# Design review: a minibinder for a UspA domain-containing protein

The target is a UspA domain-containing protein from Bacteria candidate phyla.

Target sequence: MMTMAKRILVPIDARERSETIVPIVAAVAHGSGSTVRLLRVFPVPDRVVGPRGRTIAYTDQEMARLTAEGMDQLRRIETQLDGTPVESVVRFGEPAEEILLEAEAFDADLVALATSVRSRLRRALLPGVAERVARKAPVPTLLLRVSRPSGRRR

Starting binder: DDYIVKSLKVKDVEIFLIVPPKVVEVDEETEEFFRELVDIVAEIYGSGDEEIREPKKYEDLFD

Predicted complex (target, then binder):
Amino acid sequence: MMTMAKRILVPIDARERSETIVPIVAAVAHGSGSTVRLLRVFPVPDRVVGPRGRTIAYTDQEMARLTAEGMDQLRRIETQLDGTPVESVVRFGEPAEEILLEAEAFDADLVALATSVRSRLRRALLPGVAERVARKAPVPTLLLRVSRPSGRRR
Amino acid sequence: DDYIVKSLKVKDVEIFLIVPPKVVEVDEETEEFFRELVDIVAEIYGSGDEEIREPKKYEDLFD
Repeated sequence: MMTMAKRILVPIDARERSETIVPIVAAVAHGSGSTVRLLRVFPVPDRVVGPRGRTIAYTDQEMARLTAEGMDQLRRIETQLDGTPVESVVRFGEPAEEILLEAEAFDADLVALATSVRSRLRRALLPGVAERVARKAPVPTLLLRVSRPSGRRR
Repeated sequence: DDYIVKSLKVKDVEIFLIVPPKVVEVDEETEEFFRELVDIVAEIYGSGDEEIREPKKYEDLFD
């Protein structure tokens, strides 16, 4: 009986590719009897300003909209985790930092996320979210990398 | 510090299990979990093309 992967944090972003980790997480959770937390992180929005700098939408209004958007996405993903205890949360901040904070808050024993192939230039300039999480997380990190874009067209 | 990295490739899919360096006893649980991961990934993405790789250092993962 496994004692790892009982509390799995699964960060999801706007890209469809980020959801490719979900079938693997579903299978792991079923076998281990795990609890899953889905996490969507948005950057903290700026207020929306007009041409002369006047505010035309406030940060709290935009955060409410983004929270609803994120929760809609995550609840759709929850249907792929049927039979597994799952909680969905939306946070605001820098993605790697919020993932690490949520892992601590959830008492995660595994962080599972999809990553994409990044160009050598982009990696040399800016480490990706997955690299930053794996570098700093105090728990194991499961990364899924798909060699081809997920853009399946009909 | 020496991260433990285990990886598996099936068709277009690679997975990596990256374990922080400070937990020696996790090595046995890590091996068991990874064996279960191999079965899971093979079931989801198809068997026959599995390539289990030797553990790597963390620095090699993101090159």

All structures and effects on binding described here are computed predictions, not measurements.

## Round 1

Four binder mutations open the series: glutamate 14 to phenylalanine, glutamate 32 to lysine, glutamate 36 to arginine and tyrosine 58 to phenylalanine. The variant is predicted to bind about as well as the reference, the best design so far, here the starting binder. Position 14 loses its salt bridge to target Arg145 but keeps their backbone hydrogen bond. Phe58 gives up a hydrogen bond to target Glu131, while Arg36 gains bonds to target Val28 and Ser32, so gains may offset losses.

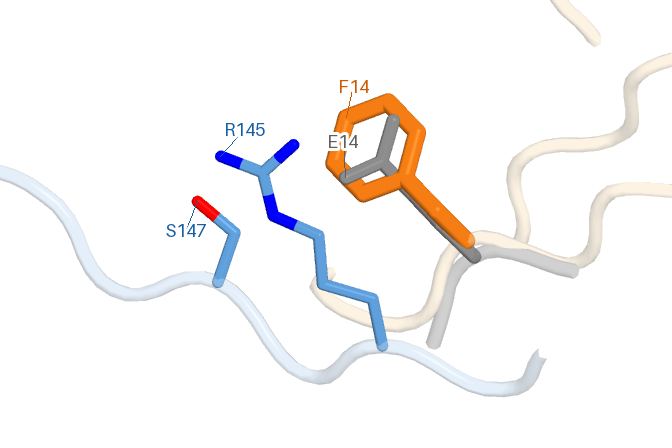
Glutamate 14 to phenylalanine, with the old side chain gray, the new one orange, and target Arg145 and Ser147 blue. Only one of the repeated predictions is pictured each time, with dashes for its possible hydrogen bonds; the description keeps to bonds found in a majority of the models.

## Round 2

Mutating leucine 17 to histidine, valine 19 to threonine, phenylalanine 33 to leucine and phenylalanine 62 to isoleucine is expected to reduce affinity. From the binder's helix, Phe33 spans target Met2, Met4, Ala5, Val28 and Leu110, whereas leucine reaches only Val28. Ile62 loses the ring's contacts with target Glu131 and Leu143. Thinner hydrophobic packing is a likely cause, and the mutations are dropped.

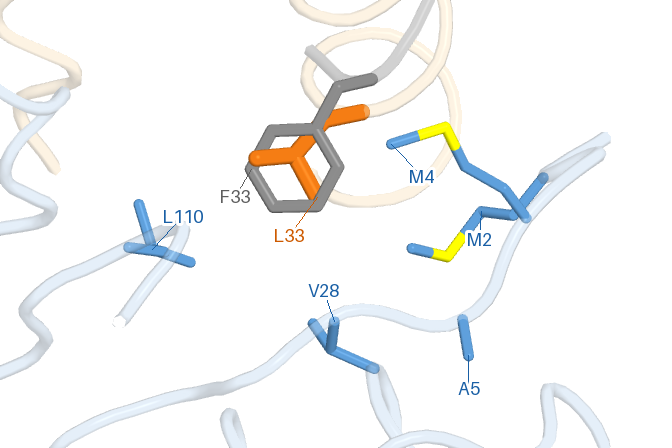
Phenylalanine 33 to leucine, with target Met2, Met4, Ala5, Val28 and Leu110.

## Round 3

With valine 19 to isoleucine, valine 23 to leucine, glutamate 32 to lysine and aspartate 63 to glutamine, the predicted effect is neutral, and the reference stands. Contact with target Pro140 passes from strand position 19 to loop position 23, perhaps an even exchange.

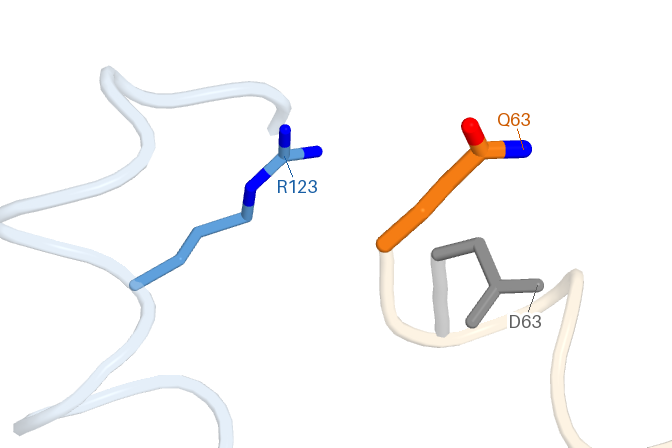
Aspartate 63 to glutamine, with target Arg123.

## Round 4

This round changes glutamate 29 to valine, glutamate 32 to methionine, glutamate 36 to isoleucine and phenylalanine 62 to leucine. Predicted binding hardly moves, so none is kept. Val29 trades a hydrogen bond to target Thr3 for packing against Met4, and Ile36 takes over target Met2 from position 32. These nonpolar contacts may compensate for Leu62 leaving target Glu131 and Leu143.

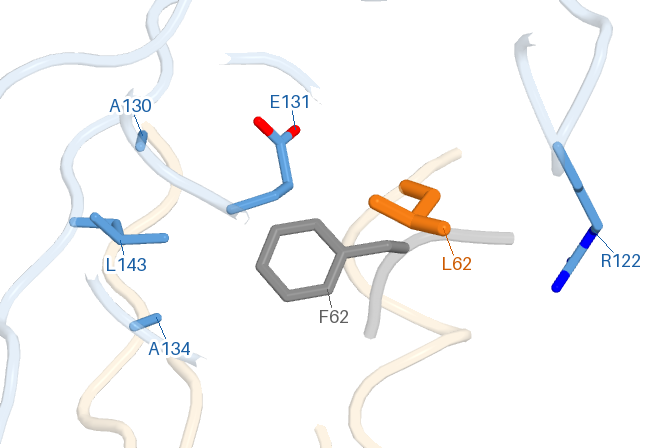
Phenylalanine 62 to leucine, with target Arg122, Glu131 and Leu143.

## Round 5

Tyrosine 3 to histidine, valine 41 to alanine, isoleucine 44 to valine and aspartate 63 to glutamine leave expected affinity much the same, and the reference stays. Like tyrosine, His3 lies against target Arg135 and hydrogen-bonds to its backbone; it also bonds to neighbouring Ala134. The shorter Val44 keeps target Pro23 but loses Ile24.

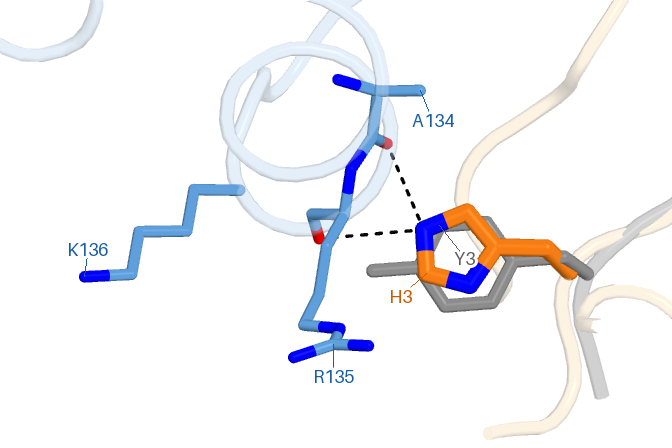
Tyrosine 3 to histidine, with target Ala134, Arg135 and Lys136.

## Round 6

The mutations are threonine 30 to phenylalanine, glutamate 32 to lysine, glutamate 36 to arginine and aspartate 63 to glutamine. Their predicted effect is negligible, and they are set aside. Phe30 settles against target Met4, and Arg36 bonds to the backbone of target Val28. In return, binder Glu29 and Phe33 lose target Thr3 and Leu110, respectively.

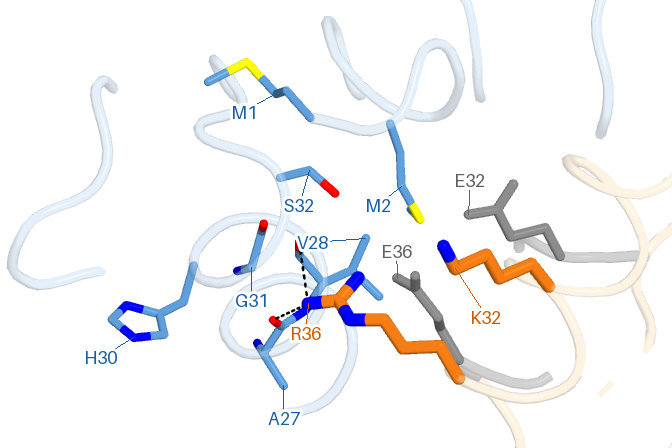
Glutamate 36 to arginine and glutamate 32 to lysine, with target Met2, Val28 and Gly31.

## Round 7

A variant with glutamate 36 to leucine, leucine 37 to phenylalanine, tyrosine 58 to leucine and phenylalanine 62 to histidine is predicted to bind worse and is discarded. Leu58 cannot make the tyrosine's hydrogen bond to target Glu131, and His62 bonds to that glutamate but loses target Leu143. These loop changes may outweigh the added reach of Phe37 to target Ile24 and Val28.

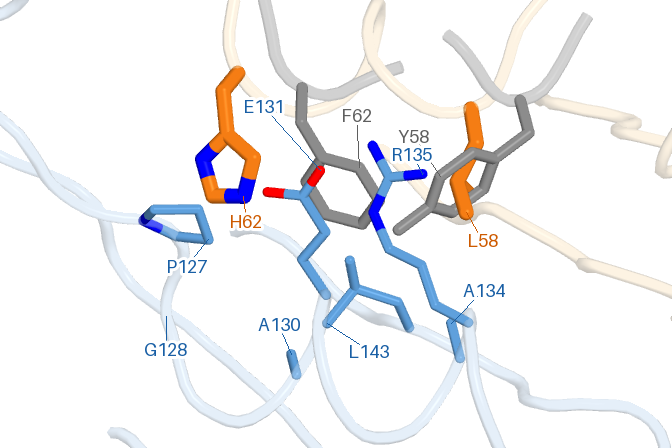
Phenylalanine 62 to histidine and tyrosine 58 to leucine, with target Glu131, Arg135 and Leu143.

## Round 8

For proline 20 to leucine, threonine 30 to isoleucine, leucine 37 to methionine and isoleucine 44 to tryptophan, the predicted effect is strongly negative. Pro20 nestles against target Pro138, Val139 and Pro140, while Leu20 meets target Lys136 instead. Despite its bulk, Trp44 loses target Ile24. A loop deprived of proline's rigidity and an oversized helix residue could both contribute.

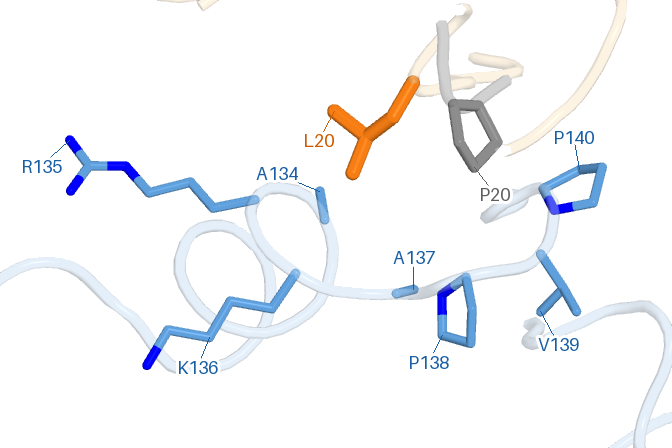
Proline 20 to leucine, with target Lys136, Pro138, Val139 and Pro140.

## Round 9

Mutating glutamate 14 to phenylalanine, lysine 22 to serine, tyrosine 58 to phenylalanine and aspartate 63 to glutamine is expected to enhance affinity, and this design becomes the reference. Phe14 retains only the backbone bond to target Arg145, Phe58 rests on target Ala134 and Arg135, and Ser22 grazes target Pro138. Both phenylalanines also appear in the neutral round 1, suggesting that the accompanying mutations matter. The contacts offer no clear explanation for the gain.

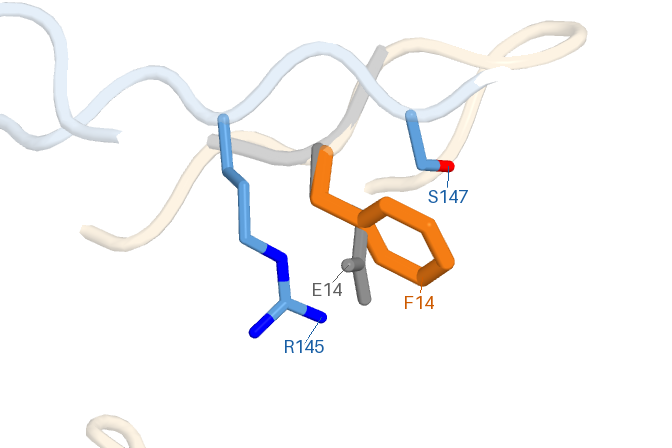
Glutamate 14 to phenylalanine, with target Arg145 and Ser147.

## Round 10

The new reference receives tyrosine 3 to glutamate, leucine 17 to alanine, tyrosine 45 to methionine and glutamate 59 to tyrosine. The result is predicted to bind far worse. The binder cannot be placed reliably, so there are no new contacts to interpret. Removing the Tyr3 ring from target Arg135 and truncating binder Leu17 are only possible causes.

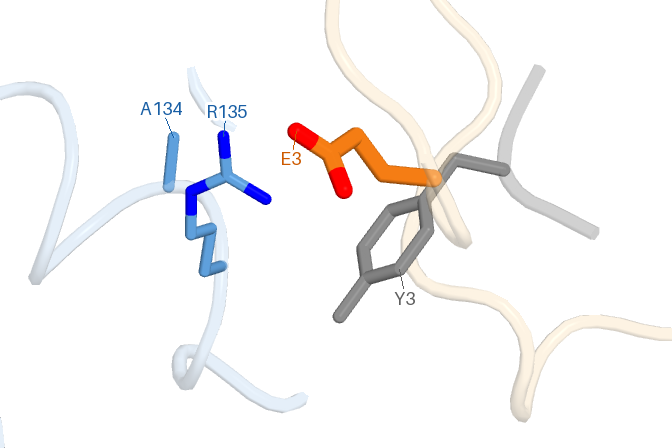
Tyrosine 3 to glutamate, with target Ala134 and Arg135.

## Round 11

Phenylalanine 14 to glutamate, valine 23 to leucine, glutamate 25 to tyrosine and glutamate 36 to arginine make little predicted difference and are not adopted. Glu14 restores the salt bridge to target Arg145, and Tyr25 reaches target Met4 and Pro140. The added contacts bring no evident benefit; for the salt bridge, the cost of shedding water may cancel the attraction.

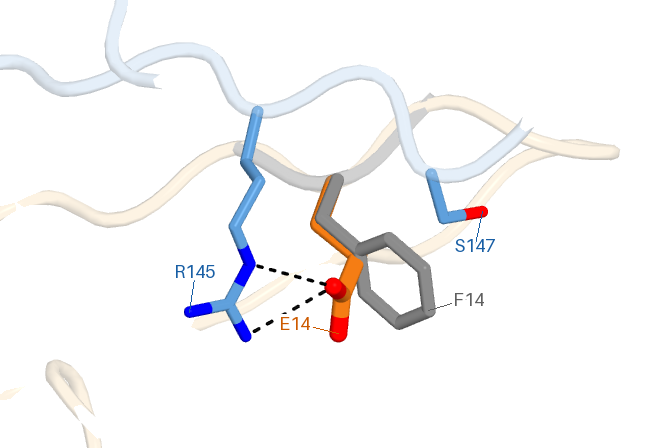
Phenylalanine 14 to glutamate, with target Arg145 and Ser147.

## Round 12

This round combines tyrosine 3 to histidine, phenylalanine 14 to glutamate, threonine 30 to phenylalanine and leucine 61 to alanine. Expected affinity is about level, so the round 9 design remains the reference. Target Arg145 gains both the Glu14 salt bridge and a hydrogen bond from the Ala61 backbone, and Phe30 covers target Met4 and Pro140. Again, extra polar contacts with this arginine seem to add little.

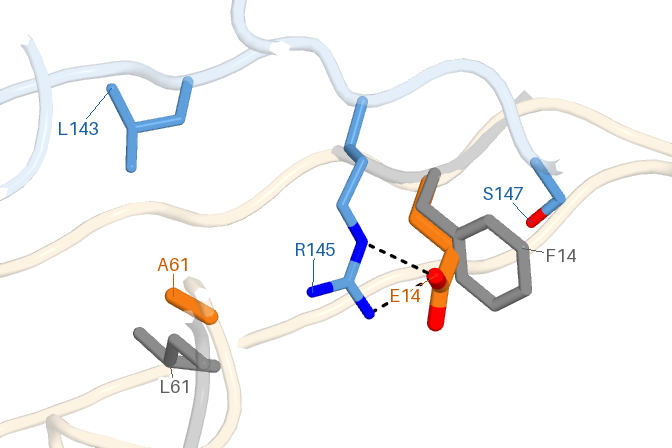
Phenylalanine 14 to glutamate and leucine 61 to alanine, with target Leu143, Arg145 and Ser147.

## Round 13

For lysine 6 to tyrosine, phenylalanine 14 to tyrosine, glutamate 36 to phenylalanine and leucine 61 to alanine, the predicted effect is positive, and all four enter the reference. Where Glu36 meets only target Met2, Phe36 extends to Val28 and Gly31, a nonpolar patch suited to a ring. Tyr14 lies along target Arg145, while Tyr6 and Ala61 make no lasting target contact. Broader packing plausibly helps, though no mutation is tested alone.

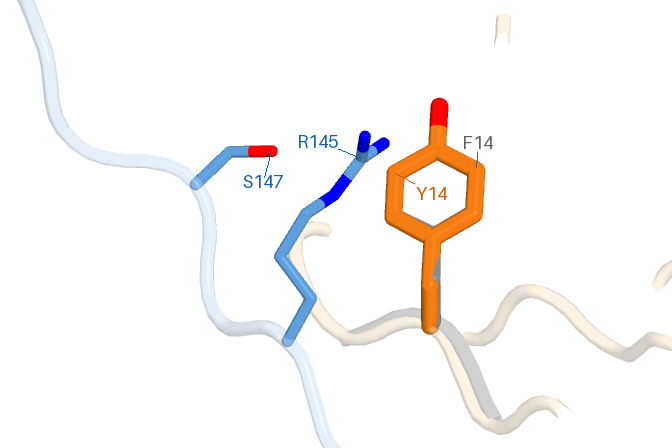
Phenylalanine 14 to tyrosine, with target Arg145 and Ser147.

## Round 14

Leucine 17 to valine, isoleucine 18 to threonine, phenylalanine 36 to leucine and phenylalanine 58 to tyrosine are together expected to reduce affinity. The smaller, polar Thr18 keeps the backbone bond to target Thr141 but loses packing against Ala134 and Leu143. Tyr58 holds target Arg135 while releasing Leu126, Glu131 and Ala134, and Val17 and Leu36 only skim the surface. Lost nonpolar coverage probably explains the decline.

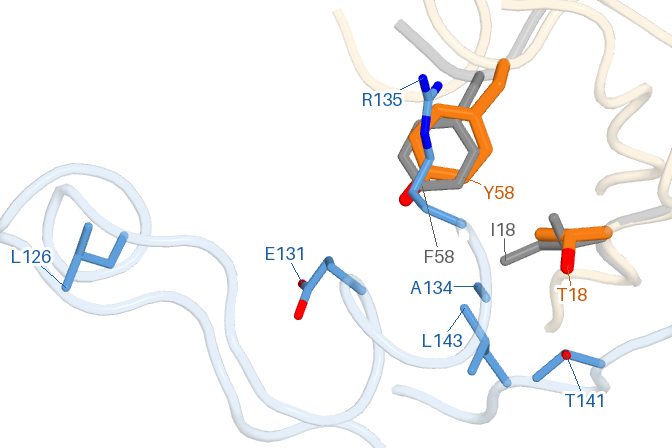
Isoleucine 18 to threonine and phenylalanine 58 to tyrosine, with target Ala134, Arg135, Thr141 and Leu143.

## Round 15

With valine 13 to aspartate, leucine 17 to phenylalanine, isoleucine 18 to leucine and phenylalanine 36 to proline, the design is predicted to bind much worse. Phe17 broadens its contacts, but Leu18 loses target Ala134 and Leu143, and binder Asp12 loses its backbone pairing with target Ser147. Pro36 forfeits the ring's contacts and, lacking an amide hydrogen, may distort the helix.

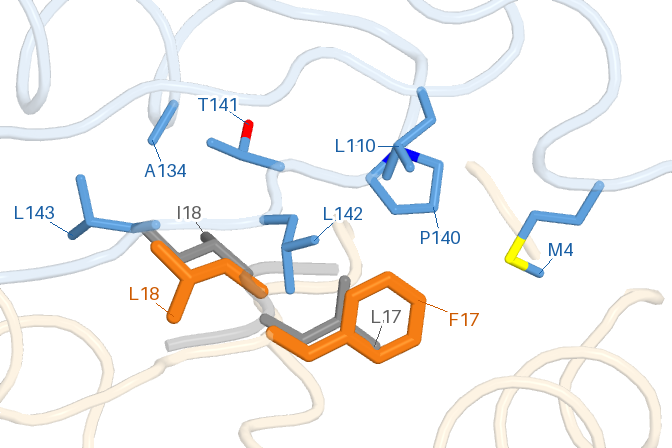
Leucine 17 to phenylalanine and isoleucine 18 to leucine, with target Met4, Ala134, Leu142 and Leu143.

## Round 16

The mutations are valine 13 to tyrosine, isoleucine 15 to tyrosine, phenylalanine 33 to tyrosine and tyrosine 45 to isoleucine. They are expected to reduce affinity sharply. Tyr33 keeps target Met4 and Ala5 but loses Met2, Val28 and Leu110, suggesting that a hydroxyl fits this hydrophobic site poorly. Tyr15 reaches target Ile24 as binder Ile40 loses it, a possible sign of crowding.

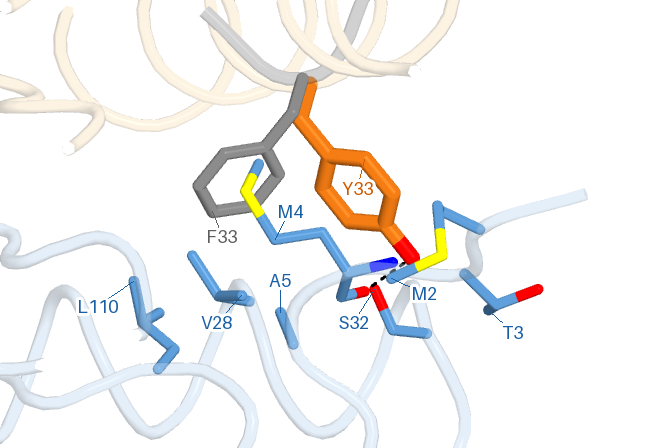
Phenylalanine 33 to tyrosine, with target Met2, Met4, Ala5, Val28 and Leu110.

## Round 17

Changing tyrosine 14 to phenylalanine, valine 24 to alanine, phenylalanine 36 to arginine and isoleucine 44 to valine has no appreciable predicted effect, and the reference holds. Phe14 preserves the contacts with target Arg145, and binder Val13 regains target Leu144. Arg36 merely brushes target Gly31 and Ser32, so a ring at this position appears dispensable here.

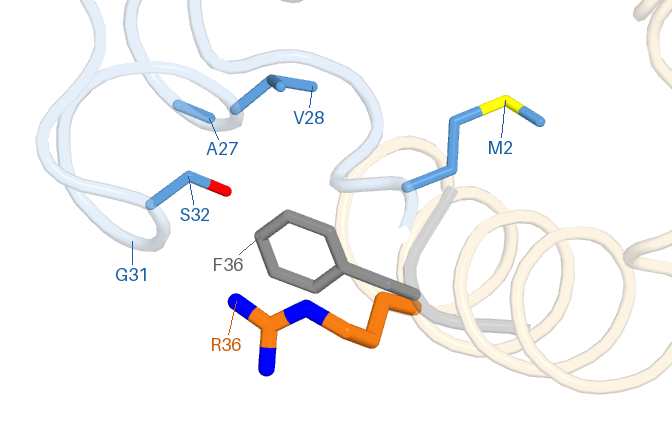
Phenylalanine 36 to arginine, with target Met2, Val28, Gly31 and Ser32.

## What the predictions favor

The best design comes from round 13 and is predicted to bind better than the start. It carries Tyr6, Tyr14, Ser22, Phe36, Phe58, Ala61 and Gln63.

Final binder: DDYIVYSLKVKDVYIFLIVPPSVVEVDEETEEFFRFLVDIVAEIYGSGDEEIREPKKFEDAFQ

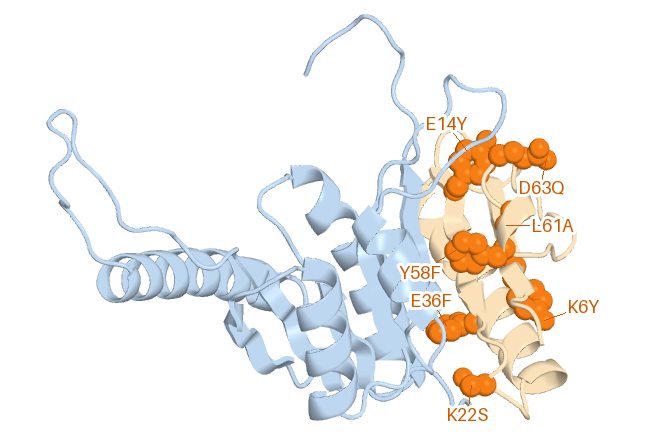
The final complex, with the target pale blue, the binder pale orange and side chains that differ from the start as orange spheres.

The predictions favor a binder strand whose backbone, at positions 12, 14, 16 and 18, pairs with target Ser147, Arg145, Leu143 and Thr141. Side-chain preferences are inferences, since mutations always come in groups. Nonpolar Ile15, Phe16 and Ile18 cover target Leu144, Leu143 and Ala134, and rigid Pro20 fits the target's loop from Pro138 to Pro140. Position 14 accepts glutamate, phenylalanine or tyrosine, with no need for a salt bridge.

On the binder's helix, the favored face is hydrophobic: Phe33 among target Met2, Met4, Val28 and Leu110, Leu37 on target Leu142, and Ile40 and Ile44 around target Ile24. Position 44 tolerates valine, and position 36 accommodates phenylalanine or arginine. Rings at binder positions 3 and 58 suit the surface around target Arg135.

Changes to avoid, each seen only in designs predicted to bind worse, include replacing binder Leu17, Ile18, Pro20 or Phe33, even conservatively, removing the ring at position 3 or 58, and placing proline at 36 or tryptophan at 44.